CbpM is a chaperone modulatory protein from Pseudomonadota, known for inhibiting the co-chaperone CbpA. The site considered here was largely helical, combining exposed hydrophobic side chains with a cluster of polar and charged ones.

Target sequence: MAQQHCVNGELIDEATLTLEELARACSVETNWVIERIESGLLADGSPYVASWRFTSYDLTRARRMCQLERDFEAVPELAALATDLIEENQRLRSRLQAAGIAED

Starting minibinder, 82 residues: MSVFEQLKKILEHFGDKAKGKVEINGEEYDATAYALPYKEDGEDYLLLSFKVKGKDYIVSVPADEETKEEFYIKKEFNIIVN

In silico complex, binder last:
Amino acid sequence: MAQQHCVNGELIDEATLTLEELARACSVETNWVIERIESGLLADGSPYVASWRFTSYDLTRARRMCQLERDFEAVPELAALATDLIEENQRLRSRLQAAGIAED
Amino acid sequence: MSVFEQLKKILEHFGDKAKGKVEINGEEYDATAYALPYKEDGEDYLLLSFKVKGKDYIVSVPADEETKEEFYIKKEFNIIVN
Repeated sequence: MAQQHCVNGELIDEATLTLEELARACSVETNWVIERIESGLLADGSPYVASWRFTSYDLTRARRMCQLERDFEAVPELAALATDLIEENQRLRSRLQAAGIAED
Repeated sequence: MSVFEQLKKILEHFGDKAKGKVEINGEEYDATAYALPYKEDGEDYLLLSFKVKGKDYIVSVPADEETKEEFYIKKEFNIIVN
């Protein structure tokens, strides 16, 4: 099979969002994000707030947690756990789809 | 609402669905289950929600590749609850 369909690949999920940008994208205050990072429920890494930069994955995770807290009345820890389960489900579906045994 | 009920609703909303058999205390029942996968200590599991004789259950079962394919591809499962 020729790889003629490929495009120039770039790292798609660069850490470009600031704390304020992430919070705005989730329609939450920056403190909502800070508290969940400090509790280990969102992105880890740097111990310094000023150096925090977030990827599109971080945004997707934060939006999911916000949805779970709002729509299911989940406490933050449960929202994070459920998000982990949902993410693992997505990875499993993607792996099966990539193997040519995709399921609905 | 209780944490159990929250998790049940989350599993029903986000989980994948299959029909299968559940053995409880030596008795086998037909059931529909919703599942989400997770990893713990490098091992794979499915977290399952189902109802048997009007009672709701949420259980965690080890899930090798065959178990995951059975649930996700064949939409079947067979588990024992202790």

At one end of the site, target L68, F72, L78, A82 and I86 formed a hydrophobic patch beneath the binder's first helix. In the middle, target L85, E88, N89 and R93 met the binder's first two strands. At the other end, target L92, R95 and L96 faced its second helix.

All structures and binding changes described here were computed from predicted interfaces, and none was measured. Each candidate was made from, and compared with, the parent sequence, meaning the best design up to that point.

## Candidate 1: K68L/Y72F/I73K

With K68L/Y72F/I73K in place, predicted binding fell sharply. All three positions lay in the binder's second helix, where K68 had rested against target L92, Y72 had hydrogen-bonded to target N89, and I73 had touched target L96 and I101. The variant could not be placed reliably on the target. Removing a hydroxyl and bringing a charge to a hydrophobic surface were both plausible costs, but their effects could not be separated.

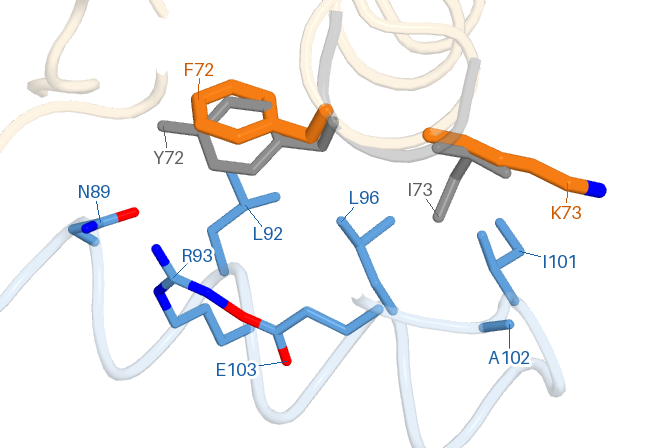
Y72F and I73K near target N89, L92, L96 and I101, with old side chains in gray, new ones in orange and target residues in blue. Here and below, any dashes link polar atoms that lie close in one sampled model; the text follows the consensus of the predictions, so the two can differ.

## Candidate 2: F14Y/D16E/Y72K

If F14Y/D16E/Y72K were made, the prediction ran, binding would be severely compromised. In the parent sequence, F14 of the first helix lay on the hydrophobic patch, D16 of the first strand bonded with target N89 and R93, and Y72 covered target L92 and L96. No dependable complex emerged for the variant. Lysine may have been a poor substitute for a ring lying across leucines, although the other two mutations could also have contributed.

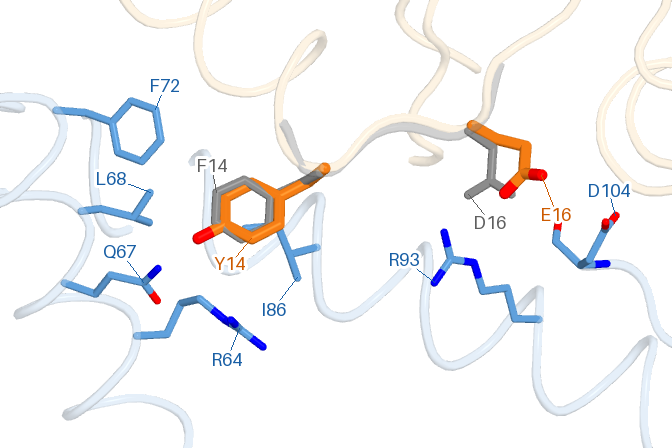
F14Y and D16E, superimposed on the parent's pose, with target L68, F72, I86 and R93.

## Candidate 3: K39E/Y72F/I73V

For K39E/Y72F/I73V, the predicted call was reduced binding. K39, on the binder's second strand, had formed a salt bridge with target E88. Glutamate carried the same charge as that partner and made no lasting contact. Binder F72 retained only target L92, the shorter V73 retained only target L96, and target N89 lost its hydrogen bonds to both binder Y72 and D16. Polar and hydrophobic losses may therefore both have counted.

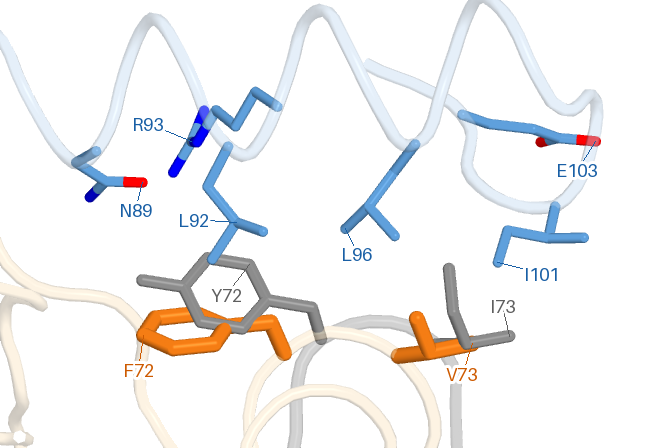
Y72F and I73V beside target N89, L92, L96 and I101.

## Candidate 4: L47T

The L47T variant was predicted to bind the target far worse. L47, on the binder's third strand, had only grazed target L85, yet the variant had no trustworthy binding arrangement. So slight a contact did not explain the loss. One possibility was that leucine supported the binder's own core in a way that the smaller, polar threonine could not.

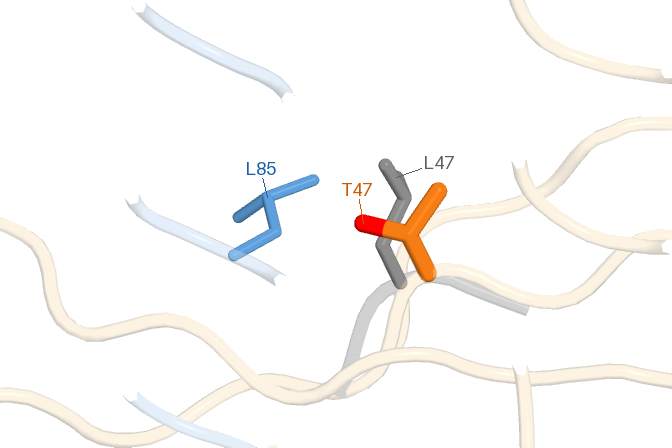
L47T beside target L85.

## Candidate 5: P37L

P37L greatly weakened predicted binding. This proline, in the binder's second strand, had nestled against target E88, N89 and L92, and with leucine the binder's position became uncertain. Proline is compact and restricts the backbone, so the mutation may have crowded the target helix, altered the strand's shape, or both.

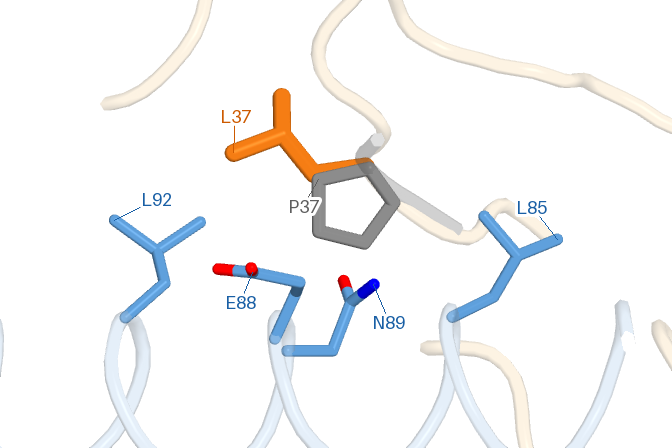
P37L among target L85, E88, N89 and L92.

## Candidate 6: F14Y

When F14Y was applied to the binder, computed binding went up. Tyrosine lay against target L68, F72 and I86, just as phenylalanine had, preserving an aromatic ring on the hydrophobic patch. Its hydroxyl may have suited the polar rim near target R64 and Q67, but it formed no identified hydrogen bond there, so its contacts left the gain unexplained. F14Y was carried forward into the parent sequence.

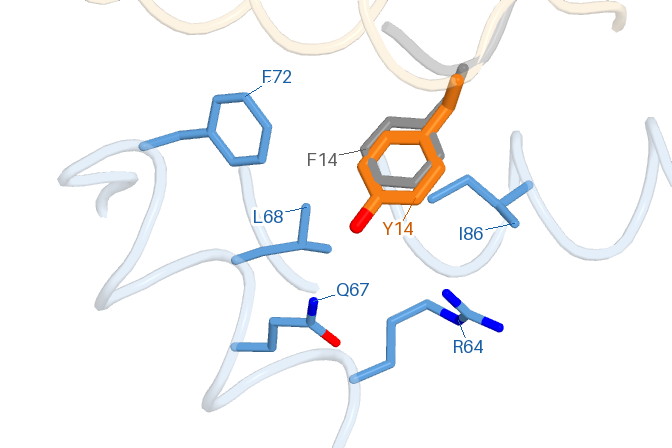
F14Y with target R64, Q67, L68, F72 and I86.

## Candidate 7: D16E/K39E/Y72R

With D16E/K39E/Y72R in place, modelled binding dropped steeply. Binder E16 and E39 made no stable contacts, so their predecessors' links to target N89, R93 and E88 disappeared. Binder R72 kept the hydrogen bond to target N89 and gained a salt bridge with target E103, but placed a positive charge near target R93.

Other contacts shifted too: binder K68 left target R95 and paired with target E88, while binder E65 came unfavorably close to that same glutamate. The new salt bridges apparently did not repay the disruption.

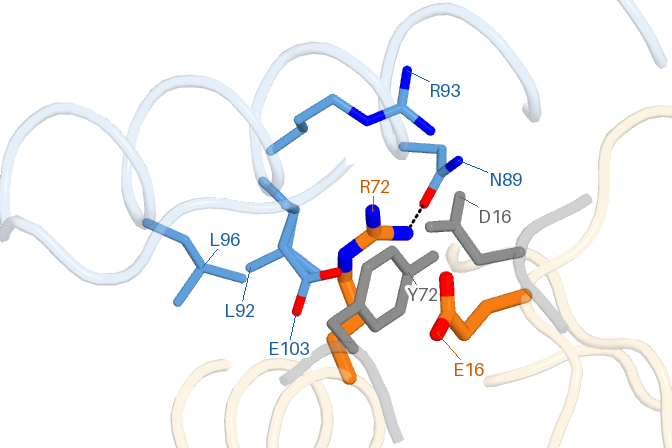
Y72R and D16E with target N89, L92, R93, L96 and E103.

## Candidate 8: L7V/I10M/L36S

Were L7V/I10M/L36S made, binding would be expected to suffer badly. In the binder's first helix, L7 had brushed target L78, and I10 had sat among target L68, F72, L78 and A82. On its second strand, L36 had leaned on target L85 and N89. The variant yielded no reliable structure of the complex. Flexible methionine and small, polar serine may have loosened two neighboring areas of packing at once.

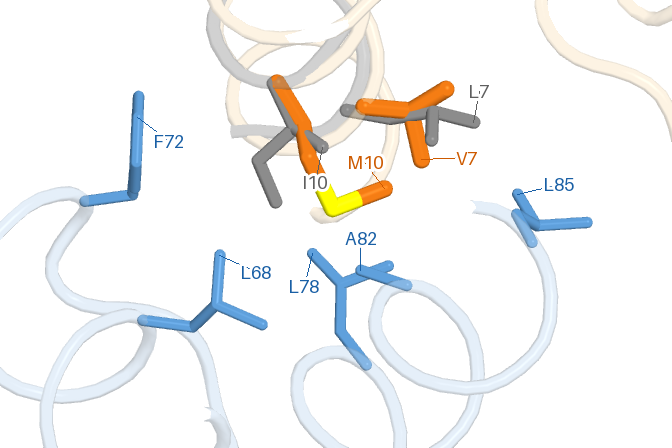
I10M and L7V, overlaid on the parent's pose, with target L68, F72, L78 and A82.

## Candidate 9: Q6F/I10W/Y14L

Next came Q6F/I10W/Y14L, and the prediction was much reduced binding. In the parent sequence, Q6 hydrogen-bonded to the backbone of target E73 and V75, in a loop beside the patch occupied by binder I10 and Y14. The variant's placement was unresolved. A phenylalanine side chain could not supply those bonds, tryptophan may have been too bulky, and leucine removed an aromatic ring. Making the first helix more hydrophobic was not enough to make it fit.

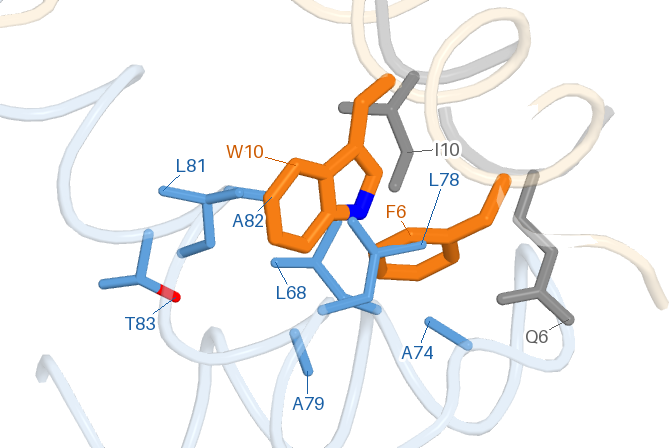
I10W and Q6F, laid over the parent's pose, with target L68, A74, L78 and A82.

## Candidate 10: Y72F

The Y72F variant was expected to bind the target worse. Binder Y72 had hydrogen-bonded to target N89 while lying against target L92, R93 and L96. Phenylalanine kept only the L92 contact, and the salt bridge from binder K39 to target E88 also vanished. This single mutation suggested that, in this parent sequence, the hydroxyl helped hold the ring and the surrounding interface in position.

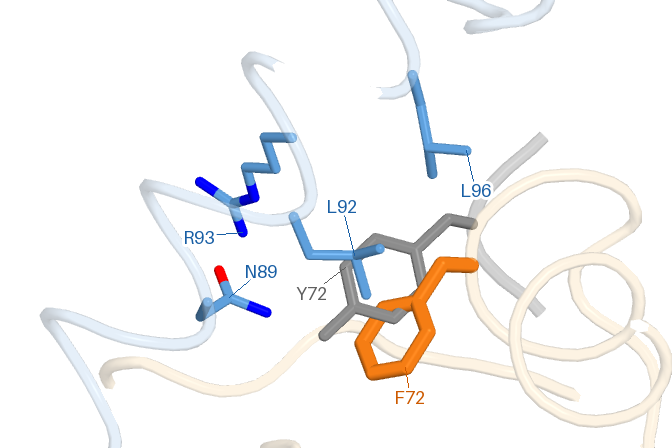
Y72F with target N89, L92, R93 and L96.

## Candidate 11: M1Y/K9Y/I73F

M1Y/K9Y/I73F weakened computed binding severely. The binder's terminal M1 and first-helix K9 had both touched target F72, while its I73 reached target I101 and A102 at the opposite end. No convincing complex was obtained. Three new aromatic rings may have been hard to accommodate at these edges, but no single one could be blamed.

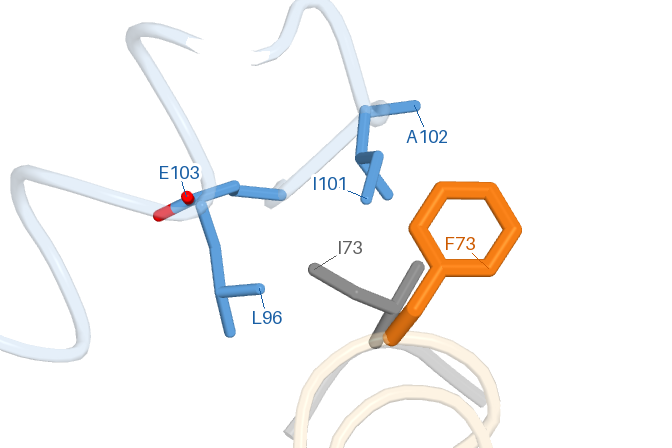
I73F, superimposed on the parent's pose, with target L96, I101, A102 and E103.

## Candidate 12: A35M/E65D/E69Q

When A35M/E65D/E69Q was applied, predicted binding went far down. In the binder's second helix, E65 had formed a salt bridge with target R95 and E69 had skimmed target L96 and I101. A35, on its second strand, had only just reached target N89. With no reliable placement of the variant, the cause remained open: aspartate may have been too short for the bridge, or methionine too large for alanine's space.

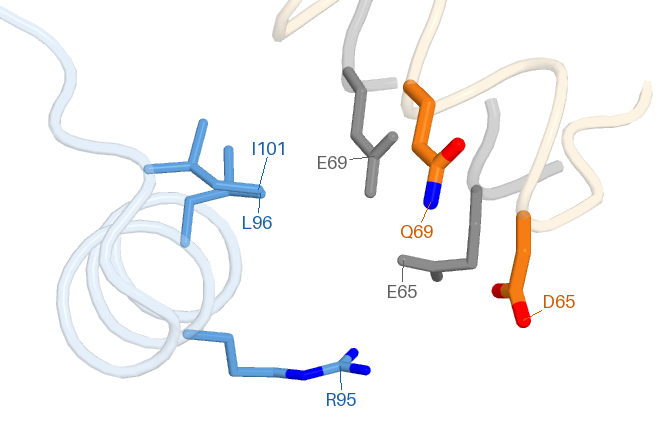
E65D and E69Q near target R95, L96 and I101.

## Candidate 13: Q6M/H13M/Y14G

With Q6M/H13M/Y14G in place, predicted binding fell a long way. These first-helix positions had provided the hydrogen bonds to the target loop, a histidine against target F72, and the ring on target L68, F72 and I86. The variant could not be positioned with confidence. Methionine lacked glutamine's amide, while glycine removed a whole side chain and may also have destabilized the helix.

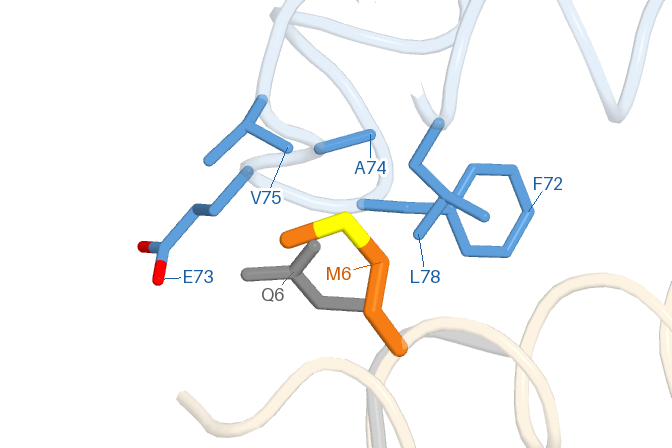
Q6M, overlaid on the parent's pose, with target F72, E73, A74, V75 and L78.

## Candidate 14: D16E/T67I/Y72F

If D16E/T67I/Y72F were made, binding would be expected to improve. Binder E16, one carbon longer than aspartate, kept the hydrogen bond to target N89 and the salt bridge with target R93. Binder F72 gave up its own bond to N89 but covered both target L92 and L96. Position 67, in the binder's second helix, had no persistent target contact before or after.

The contacts did not explain the gain, and Y72F alone had been unfavorable. Perhaps glutamate's reach or isoleucine's effect on the helix compensated, but neither was tested alone. All three mutations joined F14Y in the parent sequence.

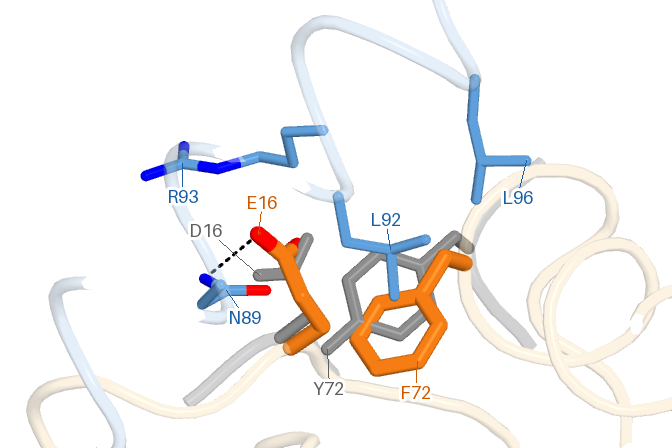
Y72F and D16E with target N89, L92, R93 and L96.

## Candidate 15: L47I/I73V/I80K

For L47I/I73V/I80K, the predicted call was essentially unchanged binding. Binder I47 met target L85 more fully than leucine had, V73 still touched target L96, and position 80, on the fifth strand, stayed out of the interface. Binder M1 gained a contact with target E73, while binder E16 lost its hydrogen bond to target N89. Small gains and losses may have cancelled, and the parent sequence was retained.

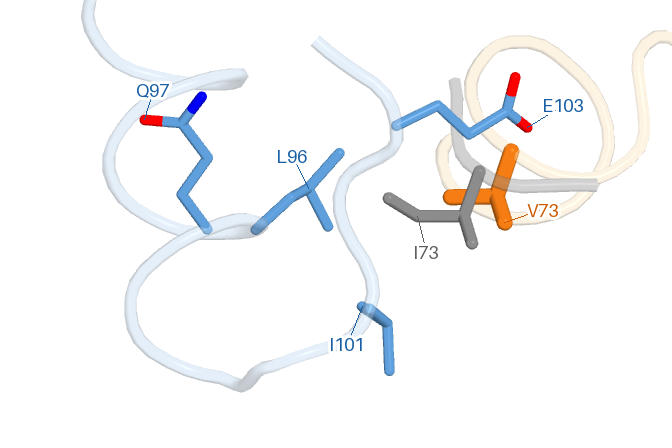
I73V near target L96, Q97, I101 and E103.

## Candidate 16: Y14V

The Y14V variant bound the target far worse in the prediction. Binder Y14 had spanned target L68, F72 and I86, whereas valine gave no credible binding geometry. Valine was probably too short to cover that surface, and it is also less suited to helices. The leucine and glycine variants were consistent with a need for a ring here, although they carried other mutations. Y14V was not kept.

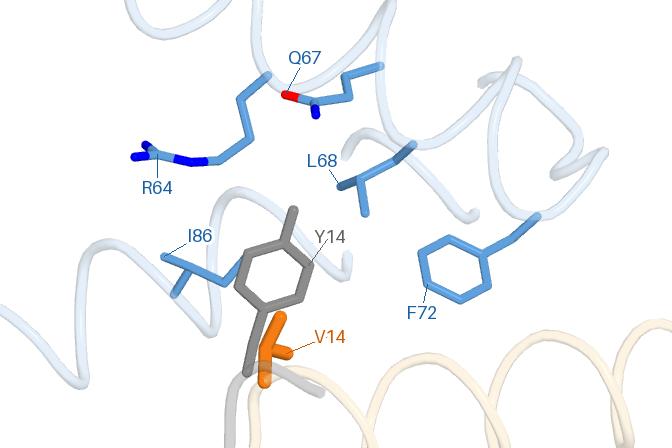
Y14V with target R64, Q67, L68, F72 and I86.

## The final design and the target's preferences

The best design was candidate 14, which carried F14Y/D16E/T67I/Y72F relative to the start. It was predicted to bind far better than the starting design, with a confidently modelled interface.

Final sequence: MSVFEQLKKILEHYGEKAKGKVEINGEEYDATAYALPYKEDGEDYLLLSFKVKGKDYIVSVPADEEIKEEFFIKKEFNIIVN

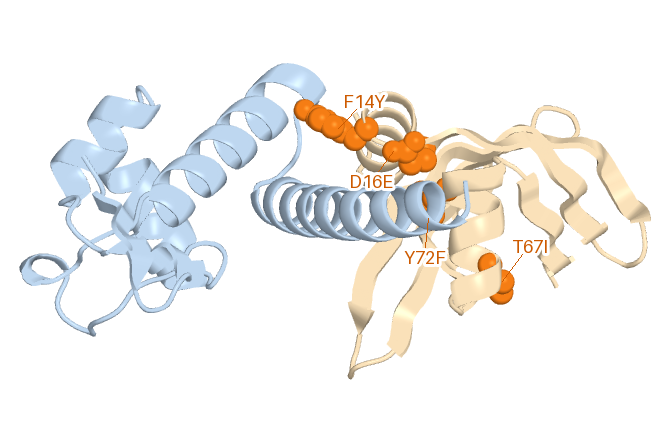
The whole final complex, with the target pale blue, the binder pale orange and the side chains changed by F14Y/D16E/T67I/Y72F as orange spheres.

On the hydrophobic patch around target L68 and F72, the predictions favored an aromatic ring at binder position 14, with tyrosine ahead of phenylalanine. Beside it, the best design retained I10 for packing and Q6 for hydrogen bonds to the target loop. In the middle of the site, the favored binder kept compact P37, hydrophobic L36 and Y38 against target L85, and leucine or isoleucine at position 47.

Around that center, the predictions favored complementary charges: an acid at binder position 16 for target R93, binder K39 for target E88, and binder E65 for target R95. Target L92 and L96 were best covered by an aromatic residue at binder position 72 and an aliphatic one at 73, with phenylalanine at 72 preferred only alongside D16E/T67I.

The clearest mutations to avoid were Y14V, P37L and L47T, each of which sharply lowered predicted binding alone. Reversing the charge at binder position 39, placing positive charges at 72 or 73, and adding bulky rings along the first helix were also disfavored, though that evidence came only from combined mutations.